# Fitting a nanobody to a helical face of TonB

A protein surface that mixes greasy and polar groups poses a double problem. A binder has to cover the hydrocarbon closely, yet offer new hydrogen bonds to the polar groups it takes away from water. The target here, a sequence from the energy transducer TonB of Nitrospira, presented such a surface, much of it helical.

Every structure and every verdict on binding below came from computation, with no experimental measurement behind it.

The target sequence: MPSIRESIRLVNRPTPRAREAIVSRILHADYGWLAEMLFAKVEQSKRYPTFAKSRRWQGNVMLQAVIHEDGSISDITIVTPSGHSILDLDAVALLEQASPVQLKYPLGQSHVVVHIPIGYRLE

The starting nanobody: QVQLVESGGGLVQAGGSLRLSCAASGRTSEVNLYGWFRQAQGKEREFVATITRISGIAYYTNSVKGRFTISRDDATNTVYLQMNSLKPEDTAIYYCAAMRRGYLGDFVDSSYYSYWGQGTQVTVSS

Residues are numbered sequentially along each chain, without an antibody numbering scheme. The nanobody began with two binding loops against the target. CDR2 lay along a helix carrying target Leu89, Val92, Ala93 and Glu96, while CDR3 reached from target Gln97 across to Thr50. Each candidate was made from the running best, initially this starting design, and compared with it.

## 1. Threonine 52 to proline

Mutating the binder's threonine 52 to proline made predicted binding weaker. In CDR2, Thr52 had rested against target Leu89 and Ala93 and hydrogen bonded to Glu96. The variant could not be placed on the target with confidence. Proline has no hydroxyl and restricts the backbone, and either difference could have unsettled the loop.

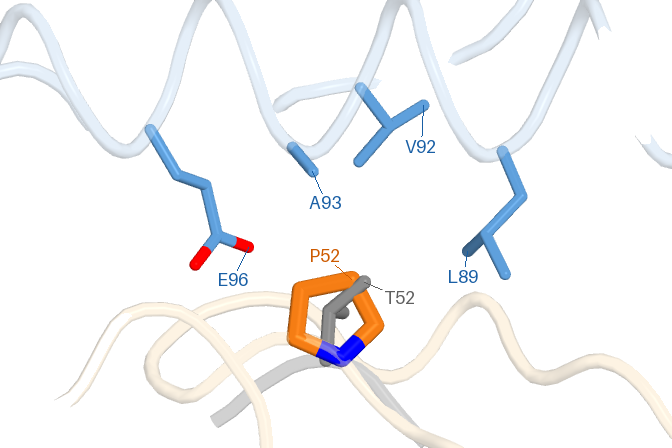
Threonine 52 to proline, with the old side chain in gray, the new one in orange, and target Leu89, Val92, Ala93 and Glu96 in blue. These views use one predicted model apiece and draw its polar contacts as dashes; the text goes by what most predictions agree on, which may be fewer bonds.

## 2. Isoleucine 54 to proline

Changing isoleucine 54 to proline also came out behind in the prediction. This CDR2 residue had leaned on target Glu96 and hydrogen bonded to it through its backbone. No reliable pose emerged for the variant. Proline lacks a backbone NH to offer a carboxylate, which plausibly made it a poor neighbour for Glu96.

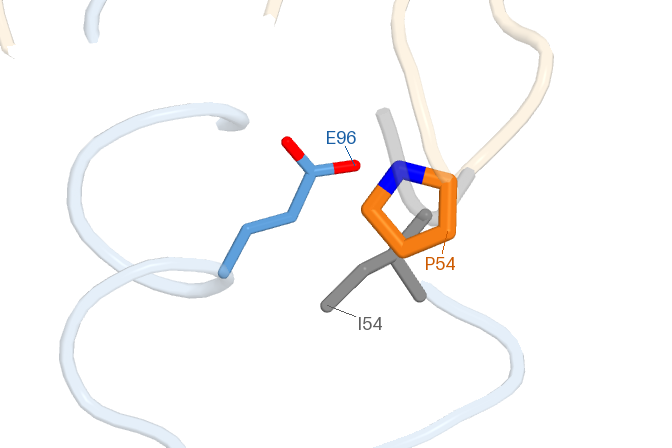
Isoleucine 54 to proline, beside target Glu96.

## 3. Aspartate 106 to glutamate

The modelled interaction got weaker when aspartate 106 became glutamate. Asp106, in CDR3, had sat against target Thr50, and the longer glutamate formed hydrogen bonds to that residue's side chain and backbone. Elsewhere, binder Ile54 lost its backbone bond to target Glu96. The extra reach may have shifted the fit, so that new local bonds brought no overall gain.

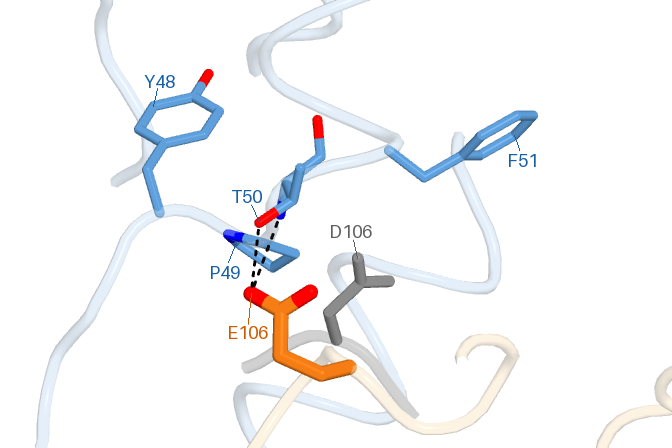
Aspartate 106 to glutamate, with target Tyr48, Pro49, Thr50 and Phe51.

## 4. Asparagine 32 to alanine

Replacing asparagine 32 with alanine left predicted binding about the same. From CDR1, Asn32 had only grazed target Ala93, Glu96 and Gln97, and alanine just brushed Glu96. Binder Arg101 stopped resting on target Gln97, and the Ile54 backbone bond disappeared again, suggesting that its loss alone need not be costly. The running best stayed unchanged.

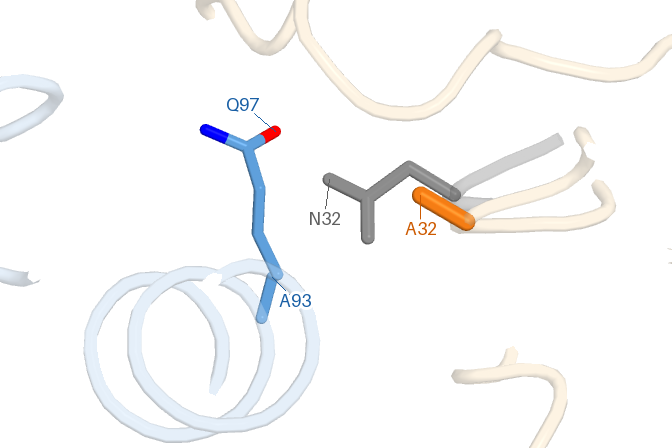
Asparagine 32 to alanine, near target Ala93 and Gln97.

## 5. Leucine 33 to glutamine

The mutation of leucine 33 to glutamine was predicted to diminish binding sharply. Leu33, also in CDR1, had made only glancing contact with target Ala93, yet the variant had no dependable pose. So light a contact hardly explained the drop. Perhaps a polar amide was unwelcome beside a nonpolar patch, or the leucine helped support the binder's own loops.

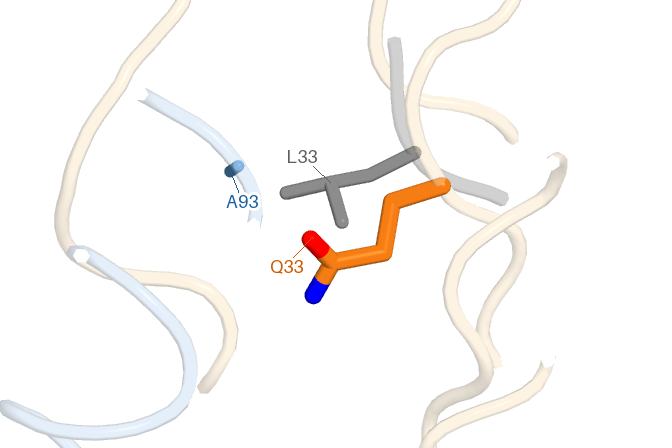
Leucine 33 to glutamine, near target Ala93.

## 6. Isoleucine 54 to leucine and aspartate 106 to isoleucine

A candidate combining isoleucine 54 to leucine with aspartate 106 to isoleucine was predicted to bind far more weakly. The original residues had met target Glu96 and Thr50, respectively, and the new complex could not be modelled confidently. One mutation altered side-chain branching in CDR2, while the other swapped charge for hydrocarbon in CDR3. Their effects could not be separated.

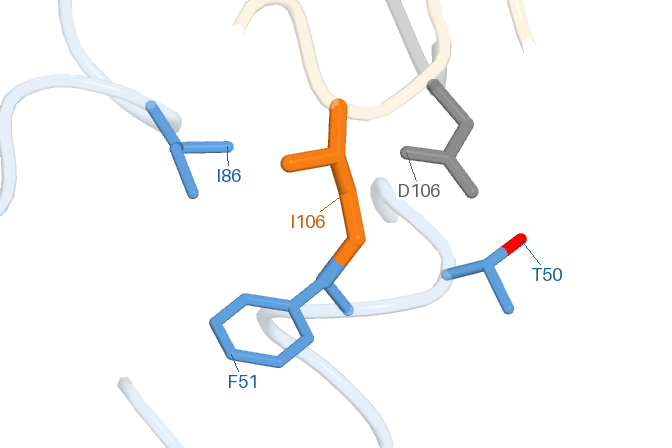
Aspartate 106 to isoleucine, with target Thr50, Phe51 and Ile86.

## 7. Tyrosine 112 to phenylalanine

Turning tyrosine 112 into phenylalanine made no appreciable difference to the prediction. The CDR3 tyrosine had skimmed target Thr50, and phenylalanine kept no consistent contact with the target. The missing hydroxyl apparently mattered little at this edge of the interface. The mutation was not kept.

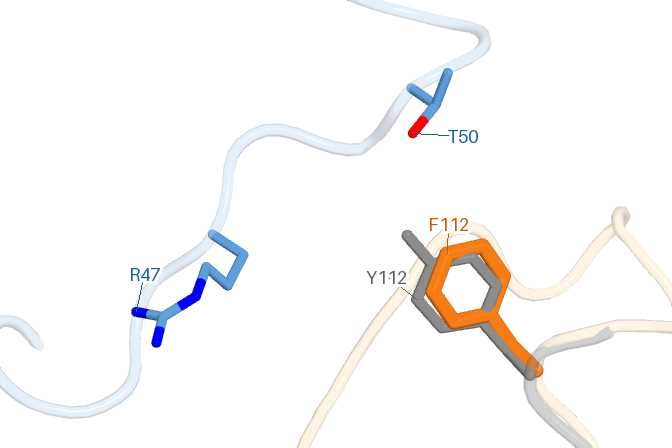
Tyrosine 112 to phenylalanine, near target Arg47 and Thr50.

## 8. Arginine 53 to serine and tyrosine 103 to phenylalanine

With arginine 53 changed to serine and tyrosine 103 to phenylalanine, predicted binding was weaker. In CDR2, both the old and new residue 53 just reached target Glu96. In CDR3, Tyr103 had lightly touched target Arg47 and Gln97, whereas phenylalanine found no lasting contact.

Backbone hydrogen bonds also vanished, from binder Ile54 to target Glu96 and from binder Gly102 to target Gln97. These seemingly peripheral side chains may have helped position their neighbours, though neither mutation could be singled out.

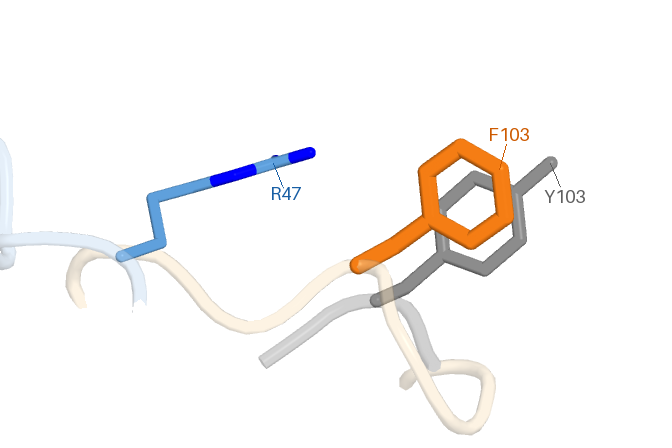
Tyrosine 103 to phenylalanine, near target Arg47.

## 9. Glycine 102 to tryptophan

Swapping glycine 102 for tryptophan put the candidate far behind in the prediction. Gly102 had brought the CDR3 backbone close enough to hydrogen bond with target Gln97. With tryptophan, the binding pose became uncertain. Glycine takes little room and allows unusual backbone angles, so a bulky indole probably crowded the contact or distorted the loop.

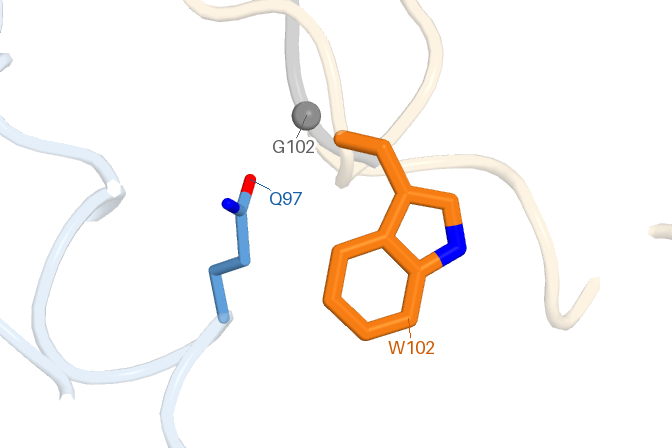
Glycine 102 to tryptophan, laid onto the earlier design's pose beside target Gln97.

## 10. Threonine 52 to histidine

When threonine 52 became histidine, the modelled interaction got much weaker. No trustworthy arrangement replaced the threonine's contacts with target Leu89, Ala93 and Glu96. Histidine can hydrogen bond, but its ring is considerably larger. Together with the proline result, this suggested a snug position suited to threonine's compact shape.

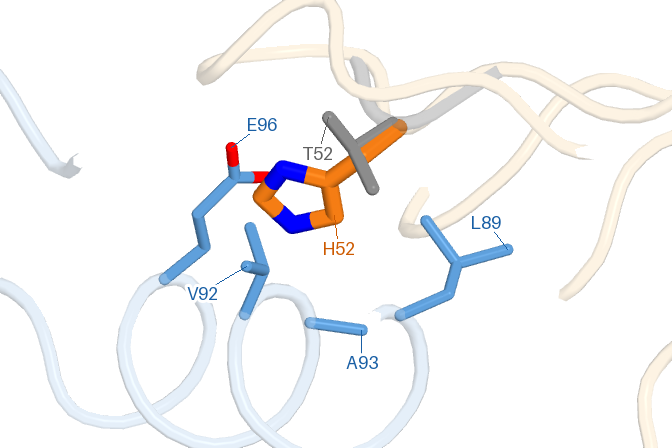
Threonine 52 to histidine, laid onto the earlier design's pose with target Leu89, Val92, Ala93 and Glu96.

## 11. Valine 108 to alanine

Trimming valine 108 to alanine weakened predicted binding. This CDR3 valine had been at the fringe of target Phe51 and Ile86, and the variant did not settle into a convincing pose. Alanine may have left too little hydrocarbon to cover those nonpolar side chains.

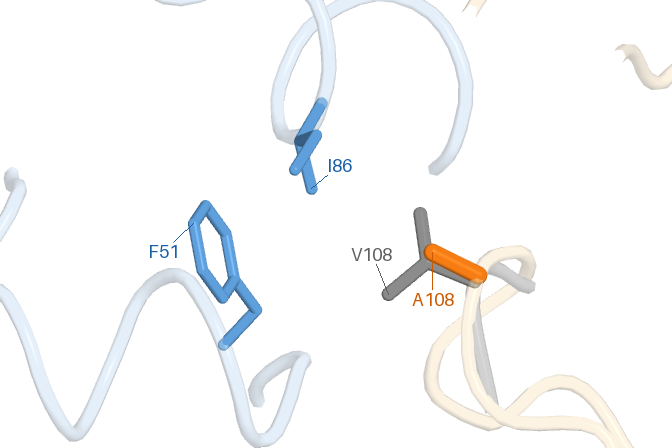
Valine 108 to alanine, laid onto the earlier design's pose near target Phe51 and Ile86.

## 12. Phenylalanine 107 to leucine and valine 108 to isoleucine

Mutating phenylalanine 107 to leucine and valine 108 to isoleucine was predicted to boost binding. Phe107 had covered target Ile86 and Leu89, while leucine lay against Leu89 and Asp90. Next door in CDR3, isoleucine turned valine's faint touch on target Phe51 into real packing. Binder Arg53 also gained a backbone hydrogen bond to target Glu96.

Redistributing the bulk seemed to suit this patch, consistent with the alanine result at 108, but credit belonged to the pair. Both mutations entered the running best.

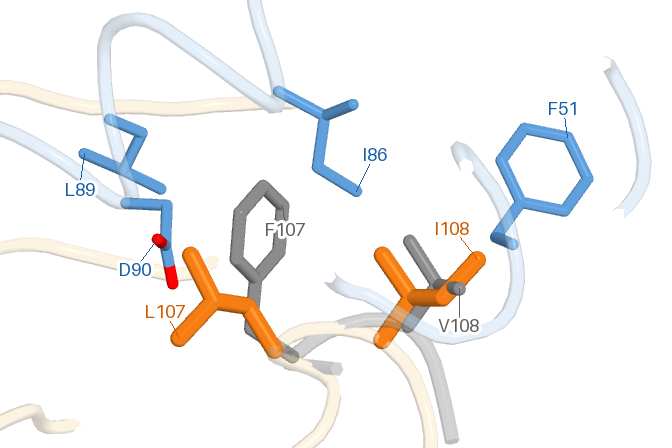
Phenylalanine 107 to leucine and valine 108 to isoleucine, with target Phe51, Ile86, Leu89 and Asp90.

## 13. Asparagine 32 to leucine

Changing asparagine 32 to leucine came out ahead in the prediction. In the running best, Asn32 had hydrogen bonded to target Gln97, and leucine instead nestled against Glu96 and Gln97. The binder's own Thr50 gained contact with target Leu89, and binder Arg101 bonded to the backbone of Glu96, while Arg53 lost its bond there.

Glutamate and glutamine have hydrocarbon stems beneath their polar tips. Leucine could probably cover those stems, which the shorter alanine had scarcely reached. Leu32 was carried forward.

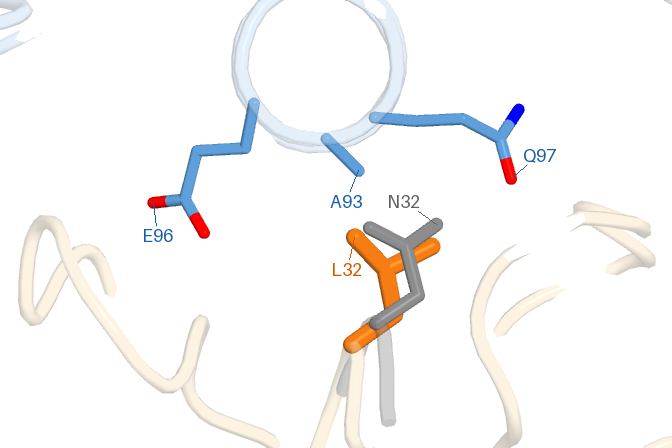
Asparagine 32 to leucine, with target Ala93, Glu96 and Gln97.

## 14. Tyrosine 103 to tryptophan and aspartate 106 to methionine

Pairing tyrosine 103 to tryptophan with aspartate 106 to methionine made predicted binding much weaker. Trp103 leaned on target Arg47 but lacked the backbone hydrogen bond that Tyr103 had by then formed with Gln97. Met106 still touched target Thr50, but gave up aspartate's bonds to the backbone of Thr50 and Phe51.

Binder Gly105 gained a backbone bond to target Thr50, and binder Thr52 lost contact with Leu89. The added packing apparently could not repay the lost polar contacts, although each mutation's share remained unknown.

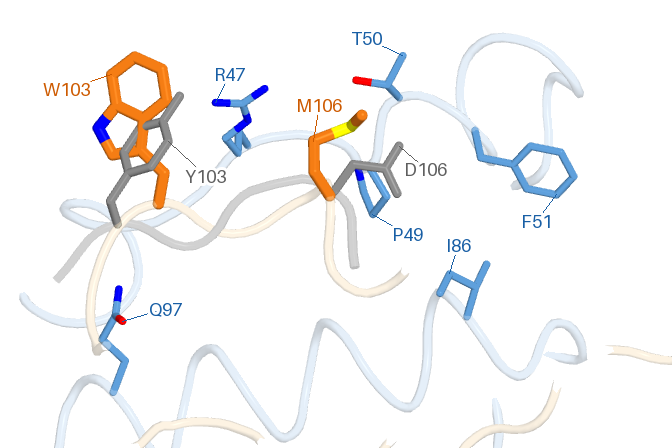
Tyrosine 103 to tryptophan and aspartate 106 to methionine, with target Arg47, Pro49, Thr50, Phe51, Ile86 and Gln97.

## 15. Leucine 33 to methionine

With leucine 33 replaced by methionine, the nanobody was predicted to bind more tightly. Leucine had only skirted target Leu89 and Ala93, whereas methionine settled onto Leu89. Binder Thr50 and Thr52 gave up their contacts with that residue, and Arg53 regained its backbone bond to target Glu96.

Methionine is flexible and unbranched, like glutamine, but nonpolar. Their opposite outcomes suggested that this position needed reach combined with hydrophobic character. Met33 joined the running best.

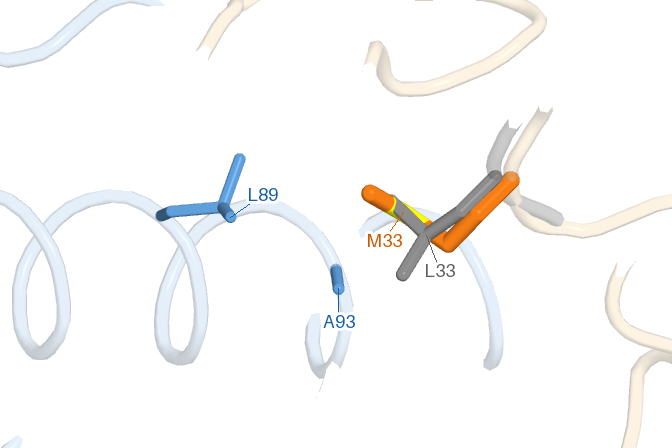
Leucine 33 to methionine, with target Leu89 and Ala93.

## What this target wants from a binder

The best design overall carried Leu32, Met33, Leu107 and Ile108. Its modelled interface was confident, and its predicted binding was far stronger than that of the start.

The final sequence: QVQLVESGGGLVQAGGSLRLSCAASGRTSEVLMYGWFRQAQGKEREFVATITRISGIAYYTNSVKGRFTISRDDATNTVYLQMNSLKPEDTAIYYCAAMRRGYLGDLIDSSYYSYWGQGTQVTVSS

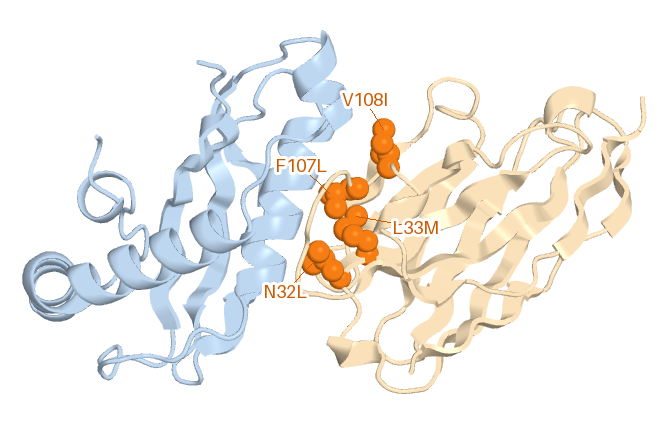
The whole final complex, with the target in pale blue, the binder in pale orange, and side chains that differ from the start as orange spheres.

The predictions favored well-fitted nonpolar side chains over the target's hydrocarbon: binder Met33 and Leu107 on Leu89, Ile108 on Phe51, and Leu32 along Glu96 and Gln97. Binder Ile57 and Tyr59, which were never varied, extended that cover to target Val92, Ser85, Ile86 and Leu89.

They also favored preserving the polar framework. The backbone of binder residues 53 to 55 and the Ser55 hydroxyl held target Glu96, Arg101 reached the backbone of target Gln97 and Ser99, and Gly102 bonded to Gln97. The short, acidic binder Asp106 met the backbone of target Thr50 and Phe51.

On the binder, the predictions argued against proline at 52 or 54, bulky rings at 52 or 102, a polar amide at 33, and shrinking 108. Every candidate that replaced Asp106 or Tyr103 also fell behind, though mostly with a second mutation present. The favored design kept compact residues where its loops approached the target closely, and used longer hydrophobic ones where contact had been faint.